Student: The target is a DUF4143 domain-containing protein.

Target sequence: MITERILEEVRGRMLEDIVLLETTRALSKRYRVFKLAFRIGEFDMVIYDKDTDTCAAYEIKHSSEYAREQARHLMDEEKLALTSNRYGTLIGRYVLYLGEDMDTENGIAYRNAEQFLKNLPEITLVSGLEETVSEDENPRRSGGRRTDYYFDSL

Starting minibinder: MDDFFRFLRFLLKRRRRRRGDDDENEYLKRLIERLRRLLEEILSDPSASEEELEELFEEFSRFMKRLRERRRR

Folding the sequences together gives this model.
Amino acid sequence: MITERILEEVRGRMLEDIVLLETTRALSKRYRVFKLAFRIGEFDMVIYDKDTDTCAAYEIKHSSEYAREQARHLMDEEKLALTSNRYGTLIGRYVLYLGEDMDTENGIAYRNAEQFLKNLPEITLVSGLEETVSEDENPRRSGGRRTDYYFDSL
Amino acid sequence: MDDFFRFLRFLLKRRRRRRGDDDENEYLKRLIERLRRLLEEILSDPSASEEELEELFEEFSRFMKRLRERRRR
Repeated sequence: MITERILEEVRGRMLEDIVLLETTRALSKRYRVFKLAFRIGEFDMVIYDKDTDTCAAYEIKHSSEYAREQARHLMDEEKLALTSNRYGTLIGRYVLYLGEDMDTENGIAYRNAEQFLKNLPEITLVSGLEETVSEDENPRRSGGRRTDYYFDSL
Repeated sequence: MDDFFRFLRFLLKRRRRRRGDDDENEYLKRLIERLRRLLEEILSDPSASEEELEELFEEFSRFMKRLRERRRR
């Protein structure tokens, strides 16, 4: 007999593994993409832009219930400081999950994992990255642009 | 569960748009499909063995880790 908890764990780990692989494949020519581990815990994914010395931290969960619980890790000031000290300005904190996009008052953005992955190929065209550095532009252009390294609202 | 199966179908469709085939992508597609079928069987039959799911998931996780490590180099 399979329990609901085991099913949740398998789905959560599969989602994490898939997102890390697809993001690394899409972004690794321009960005560093990795799971960041500390003695006190981890972030499921960090995207680091060495050219601007900025990064974004991600927690990855498959359900809204666990996503809200995991958001507490994105508010851990010690982990945030350690991340920023090594990987530059932390410009975004995200939870990737399977629900709808939403923003919170504490600055953590919930994003649908499918939509996140859809935007990666159009955002990460290597030859176009420098052209999309405009500070004034909405980074979420309808694909095929620079939003790939711009972590809007990040 | 439906959200997760929809995500898996999206992933499989995304990989079909691949600019060319390679053995690693085909193996990954087969692993994902095997996991999908097993999860569906387990949901329809509560007496199904967790051991098979755990073994297949471990195989999947090791393969994904190996692919990620190649890319990070």

Tutor: The structures and binding effects here all come from prediction, so treat them as informed guesses rather than measurements.

Student: What is the expected binding outcome of the binder swap F7M?

Tutor: Probably diminished binding. Binder Phe7 nestles among target Leu15, Ile18, Leu98, Ala113, Glu114 and Leu117. With methionine, no reliable binding arrangement emerges, suggesting that this largely nonpolar pocket prefers a broad, rigid ring. The starting design remains the parent, the one we build on.

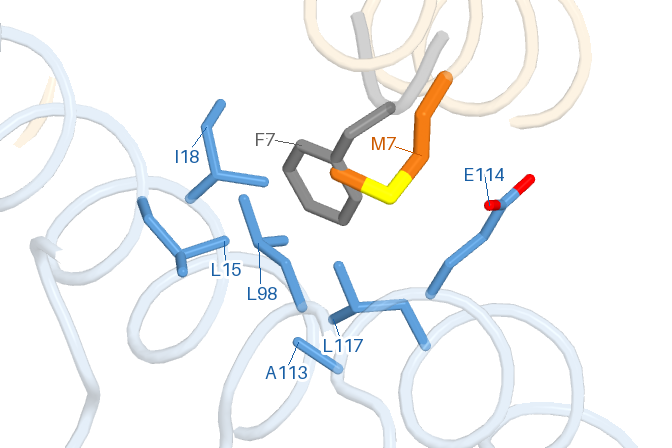
F7M near target Leu15, Ile18 and Leu117, with the old side chain gray, the new one orange and target residues blue. Each close-up shows one of several predicted models, with close polar atoms joined by dashes; a bond that most other predictions lack is treated as absent in the text.

Student: How does S61H compare with the parent?

Tutor: It probably outperforms it by far, and becomes the new parent. Both side chains hydrogen-bond to target Asp17. Binder Leu43 now reaches target Leu7, binder Phe60 meets target Asp17, and binder Glu58 forms a salt bridge with target Arg13. Histidine may seat the helix better while preserving the bond.

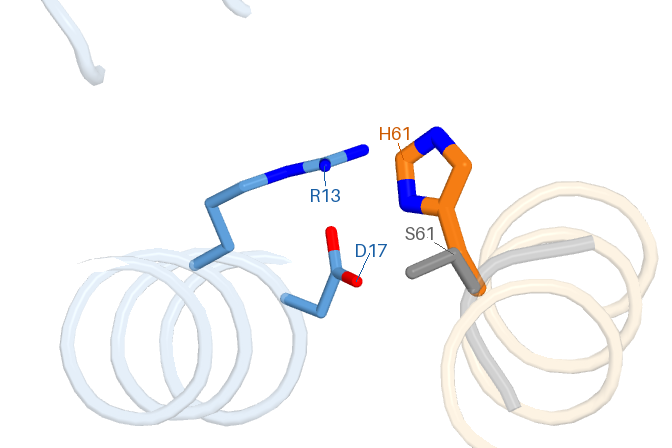
S61H beside target Arg13 and Asp17.

Student: Is combining L11T, L35A and R68D predicted to be deleterious to binding?

Tutor: Yes, severely. In the parent, binder Leu11 touches target Ile18 and Glu22, binder Leu35 touches target Met14, and binder Arg68 lies against target Leu20 and Leu21. The design has no dependable placement. Shorter side chains may sacrifice packing, but no single swap can be blamed.

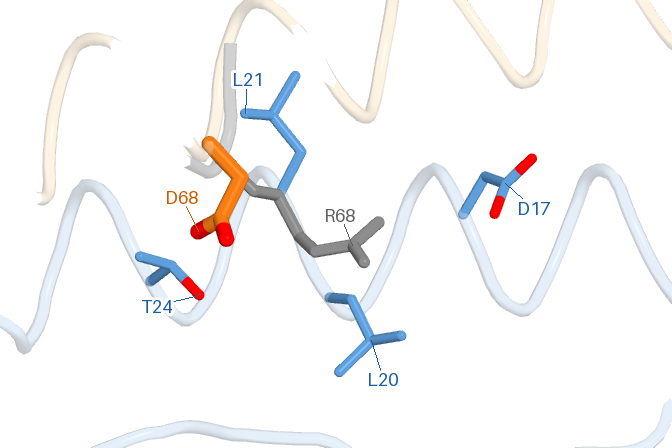
R68D overlaid on the parent's pose, near target Leu20 and Leu21.

Student: Would S47D be predicted to bind weaker than the parent, or stronger?

Tutor: Weaker, most likely. Neither residue at this loop position holds a target contact. Elsewhere some contacts form, while binder Ile42 and Leu43 leave target Leu7, but the cause is unclear.

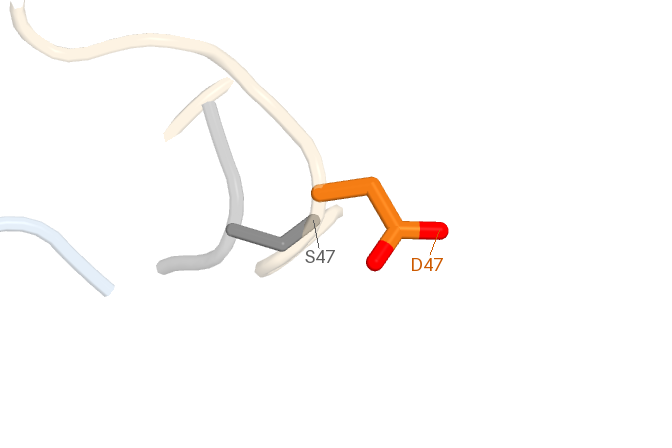
S47D, with no target residue close enough to show.

Student: Is the binder worse after L53D?

Tutor: Yes, it is predicted to bind far worse. Binder Leu53 rests on target Val10, and with aspartate the binding arrangement becomes uncertain. Burying a charge against valine is probably costly.

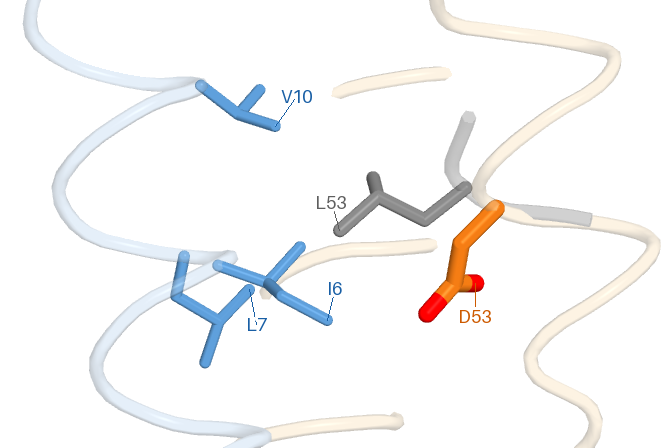
L53D near target Ile6, Leu7 and Val10.

Student: What outcome is expected for R14E?

Tutor: Probably diminished binding. Binder Arg14 forms a salt bridge with target Glu22 and a hydrogen bond to the backbone of target Leu117. Glutamate, negative and unable to donate that bond, only grazes target Leu117 and Lys118.

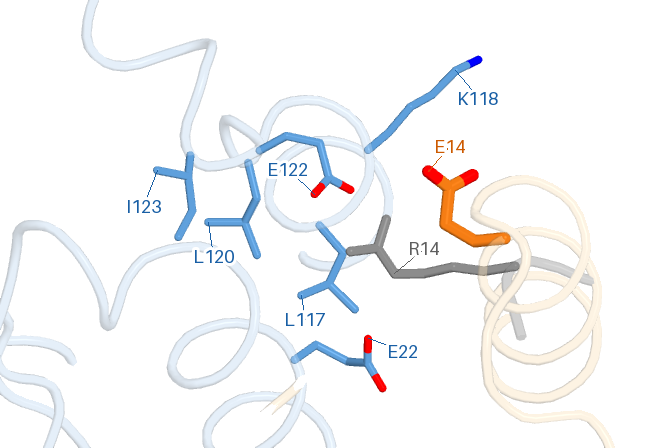
R14E near target Glu22, Leu117 and Lys118.

Student: How does F10L measure up against the parent?

Tutor: It probably underperforms. Like phenylalanine, leucine touches target Glu114, Leu117 and Lys118. The ring may cover them more fully, though the contacts alone don't settle it.

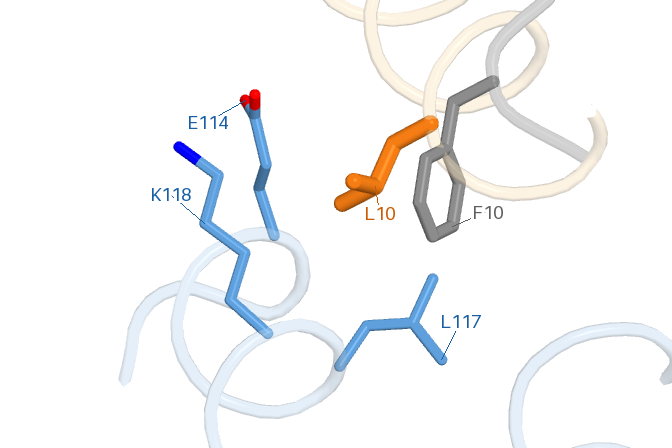
F10L beside target Glu114, Leu117 and Lys118.

Student: Is R68P deleterious?

Tutor: Yes, the predicted loss is large. Proline keeps arginine's contact with target Leu21 but loses Leu20. It also lacks a backbone amide hydrogen, so it may distort the binder's third helix.

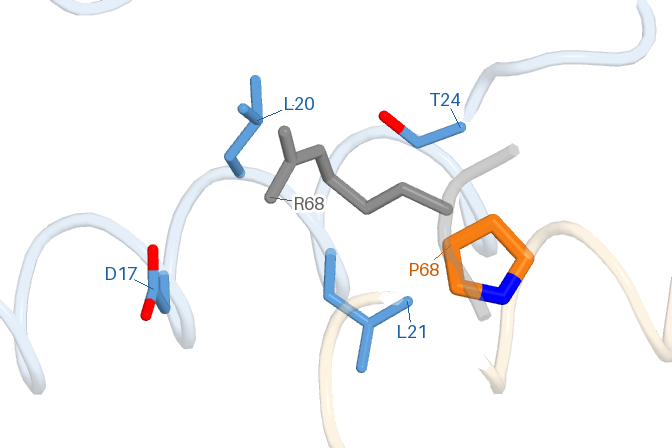
R68P near target Leu20 and Leu21.

Student: Is L35V expected to bind weaker or stronger?

Tutor: Weaker, by the prediction. Valine still touches target Met14, but binder Leu8 no longer does. A shorter, beta-branched side chain may support this nonpolar cluster less well.

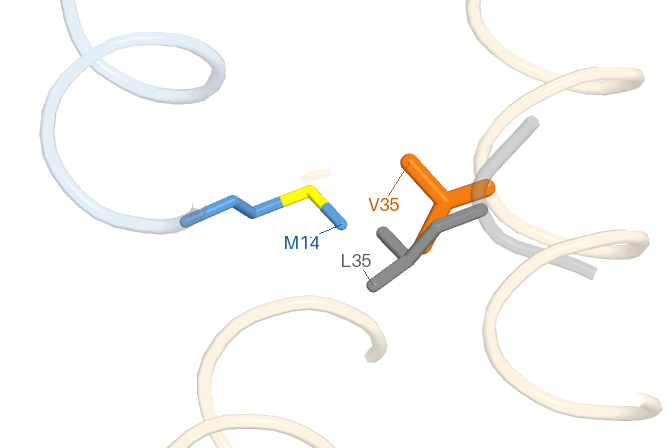
L35V beside target Met14.

Student: Is the binder worse after F7M, L8D and E54M?

Tutor: Yes, it is expected to bind far worse. The parent's Phe7 fills its pocket, its Leu8 touches target Met14, and its Glu54 just brushes target Ile6. The design cannot be placed reliably. F7M already hurt alone, and a charge beside Met14 may add to that.

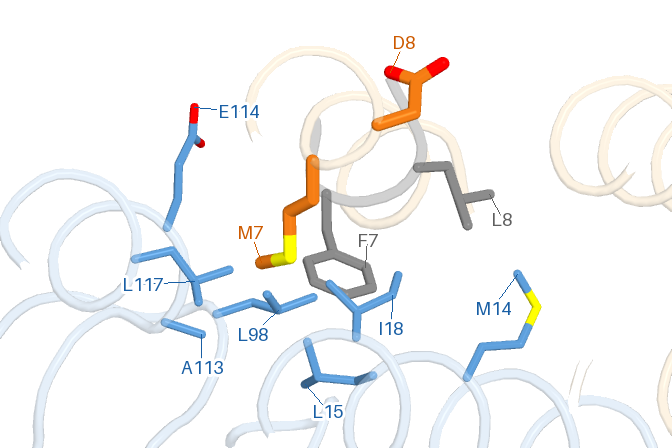
F7M and L8D near target Met14, Leu15 and Ile18.

Student: What should we expect from F4T, E54D and F60W?

Tutor: Greatly diminished binding is predicted. Binder Phe4 contacts target Arg11, Met14 and Leu98, binder Phe60 contacts target Met14, Asp17 and Ile18, and binder Glu54 is peripheral. No convincing complex emerges after the swaps. Removing one ring or enlarging the other could spoil the fit.

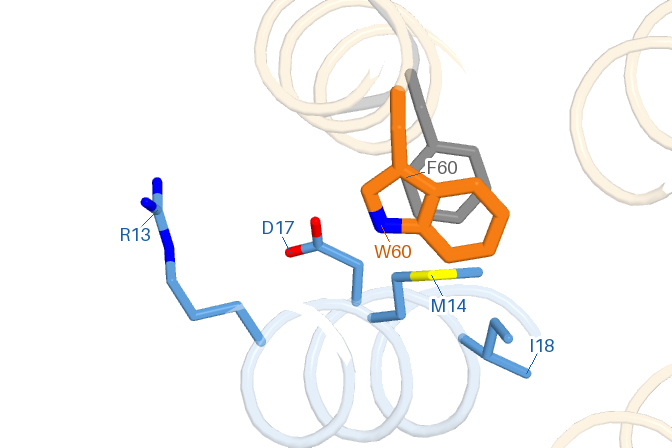
F60W overlaid on the parent's pose, near target Met14, Asp17 and Ile18.

Student: How does the design with M1W, F57D and R71W compare?

Tutor: It probably falls far short of the parent. Binder Phe57 lay across target Val10, Arg13 and Met14, whereas aspartate offers only a salt bridge to Arg13. Binder Trp1 adds target Leu7, binder Trp71 adds target Glu22, and the binder shifts. Lost aromatic packing is a plausible cause, though not an isolated one.

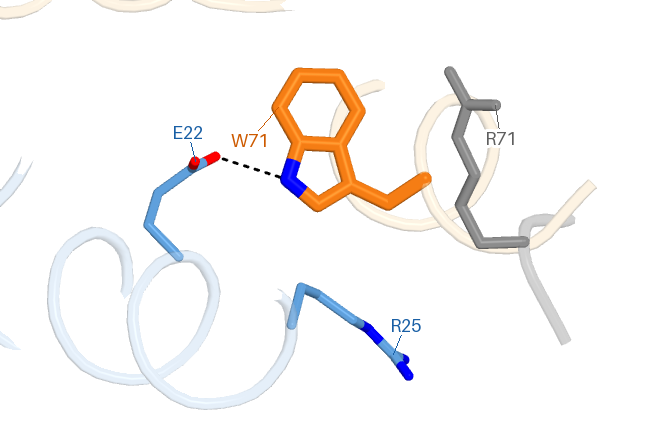
R71W near target Glu22 and Arg25, with the parent overlaid on the new pose.

Student: Is R71A deleterious?

Tutor: No, it is predicted to be advantageous, and joins S61H in the parent. Binder Arg71 held its positive charge close to target Arg25. Alanine still touches Arg25, presumably without the repulsion, and its backbone hydrogen-bonds to target Ser28.

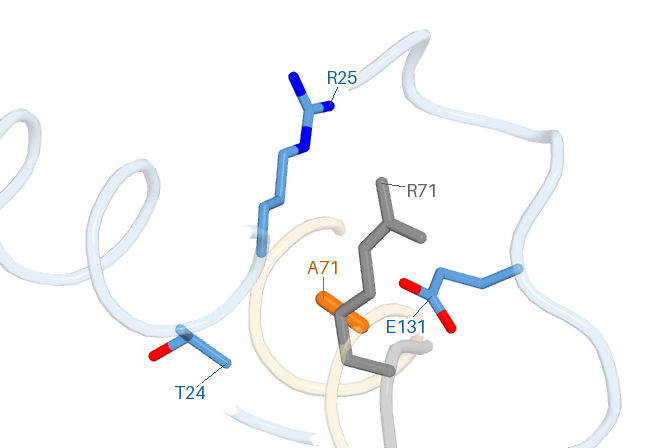
R71A near target Thr24 and Arg25, with the earlier binder overlaid on the new pose.

Student: Would the design with F4W, E24D and R72H be predicted to bind weaker or stronger?

Tutor: Weaker is the expectation. Binder Trp4 adds target Leu15, binder His72 adds target Thr24 while still bonding to the target's Val33 backbone, and binder position 24 has no lasting contact either way. However, binder Met1 and Leu8 lose target Arg11 and Met14, respectively. The larger ring might crowd them, but the swaps aren't separated.

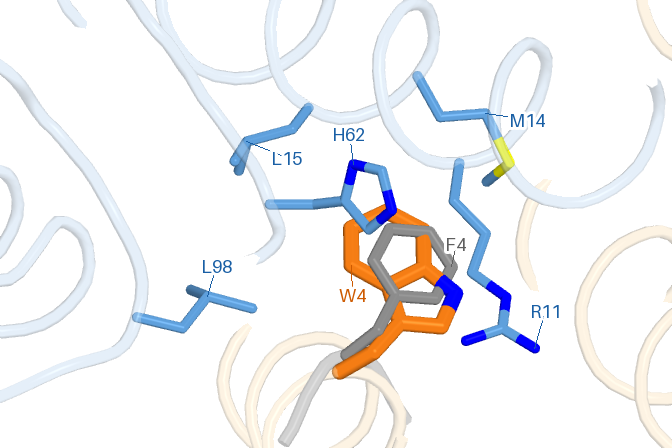
F4W among target Arg11, Met14, Leu15 and Leu98.

Student: Is the binder worse after R15Y, I42V and R73Q?

Tutor: No, it is predicted to bind better, and all three carry forward. Binder Arg15 paired with target Glu22 but sat near target Arg25. Tyrosine lies against Glu22 and hydrogen-bonds to it, possibly easing repulsion, while binder Arg18 gains a salt bridge there. Binder Val42 keeps target Leu7 but loses Ile2, and binder Gln73 gives up a faint contact with target Lys29. The credit belongs to the set.

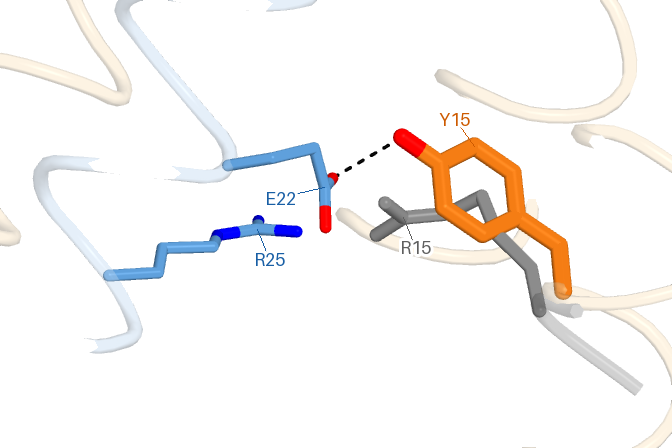
R15Y beside target Glu22 and Arg25.

Student: What is the expected outcome of R72Q?

Tutor: Probably unchanged binding, so the parent stays. Glutamine preserves the hydrogen bond to the target's Val33 backbone and also touches target Thr24, suggesting that the charge is dispensable.

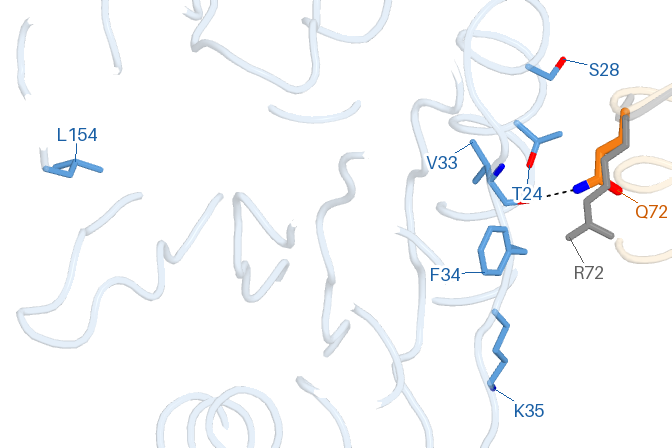
R72Q near target Thr24 and Val33.

Student: How do F7Y, L8F and K65S together compare with the parent?

Tutor: They probably underperform it by a wide margin. The binder shifts, and its Tyr7 retains only target Leu15 and Ile18 from the pocket. Binder Phe8 still meets target Met14, and binder position 65 stays out of steady contact. The pocket may tolerate a hydroxyl poorly, though the other swaps could contribute.

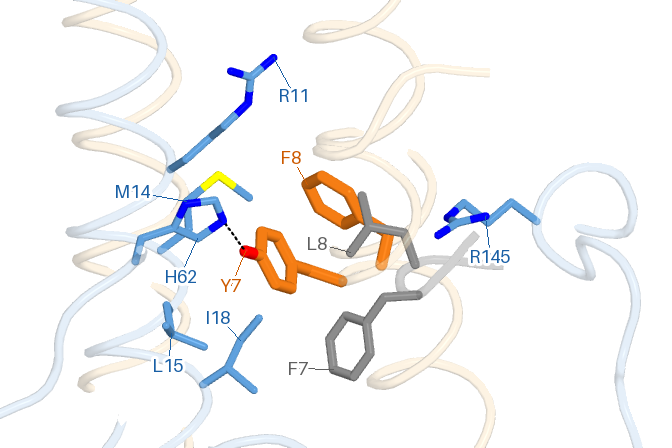
F7Y and L8F near target Met14, Leu15 and Ile18, with the parent overlaid on the new pose.

Student: Which design is best overall?

Tutor: The one carrying R15Y, I42V, S61H, R71A and R73Q, which is predicted to bind far better than the start.

Final sequence: MDDFFRFLRFLLKRYRRRRGDDDENEYLKRLIERLRRLLEEVLSDPSASEEELEELFEEFHRFMKRLRERARQ

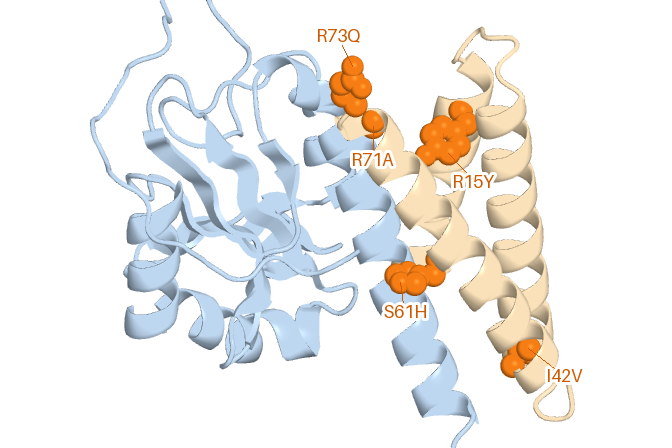
The final complex, with the target pale blue, the binder pale orange and side chains that differ from the start as orange spheres.

Student: What does this target want from a binder?

Tutor: The predictions favor a well-fitted nonpolar face. On the binder, that means phenylalanine at 7 and 10 for the patch around target Leu117, leucine at 35 for target Met14, and leucine at 53 for target Val10. Binder Phe4, Leu8, Leu11, Phe57 and Phe60 complete this face, though they are only changed in combinations.

Around it, they favor binder His61 facing target Asp17, binder Arg14 reaching the target's Leu117 backbone, and binder Ala71 beside target Arg25. Binder Tyr15 appears to suit target Glu22, and either arginine or glutamine serves at binder position 72.

They argue against acidic residues on nonpolar patches, proline in the binder's third helix, and positive charge at binder position 71. Resizing the core side chains also looks risky, even when their contacts survive.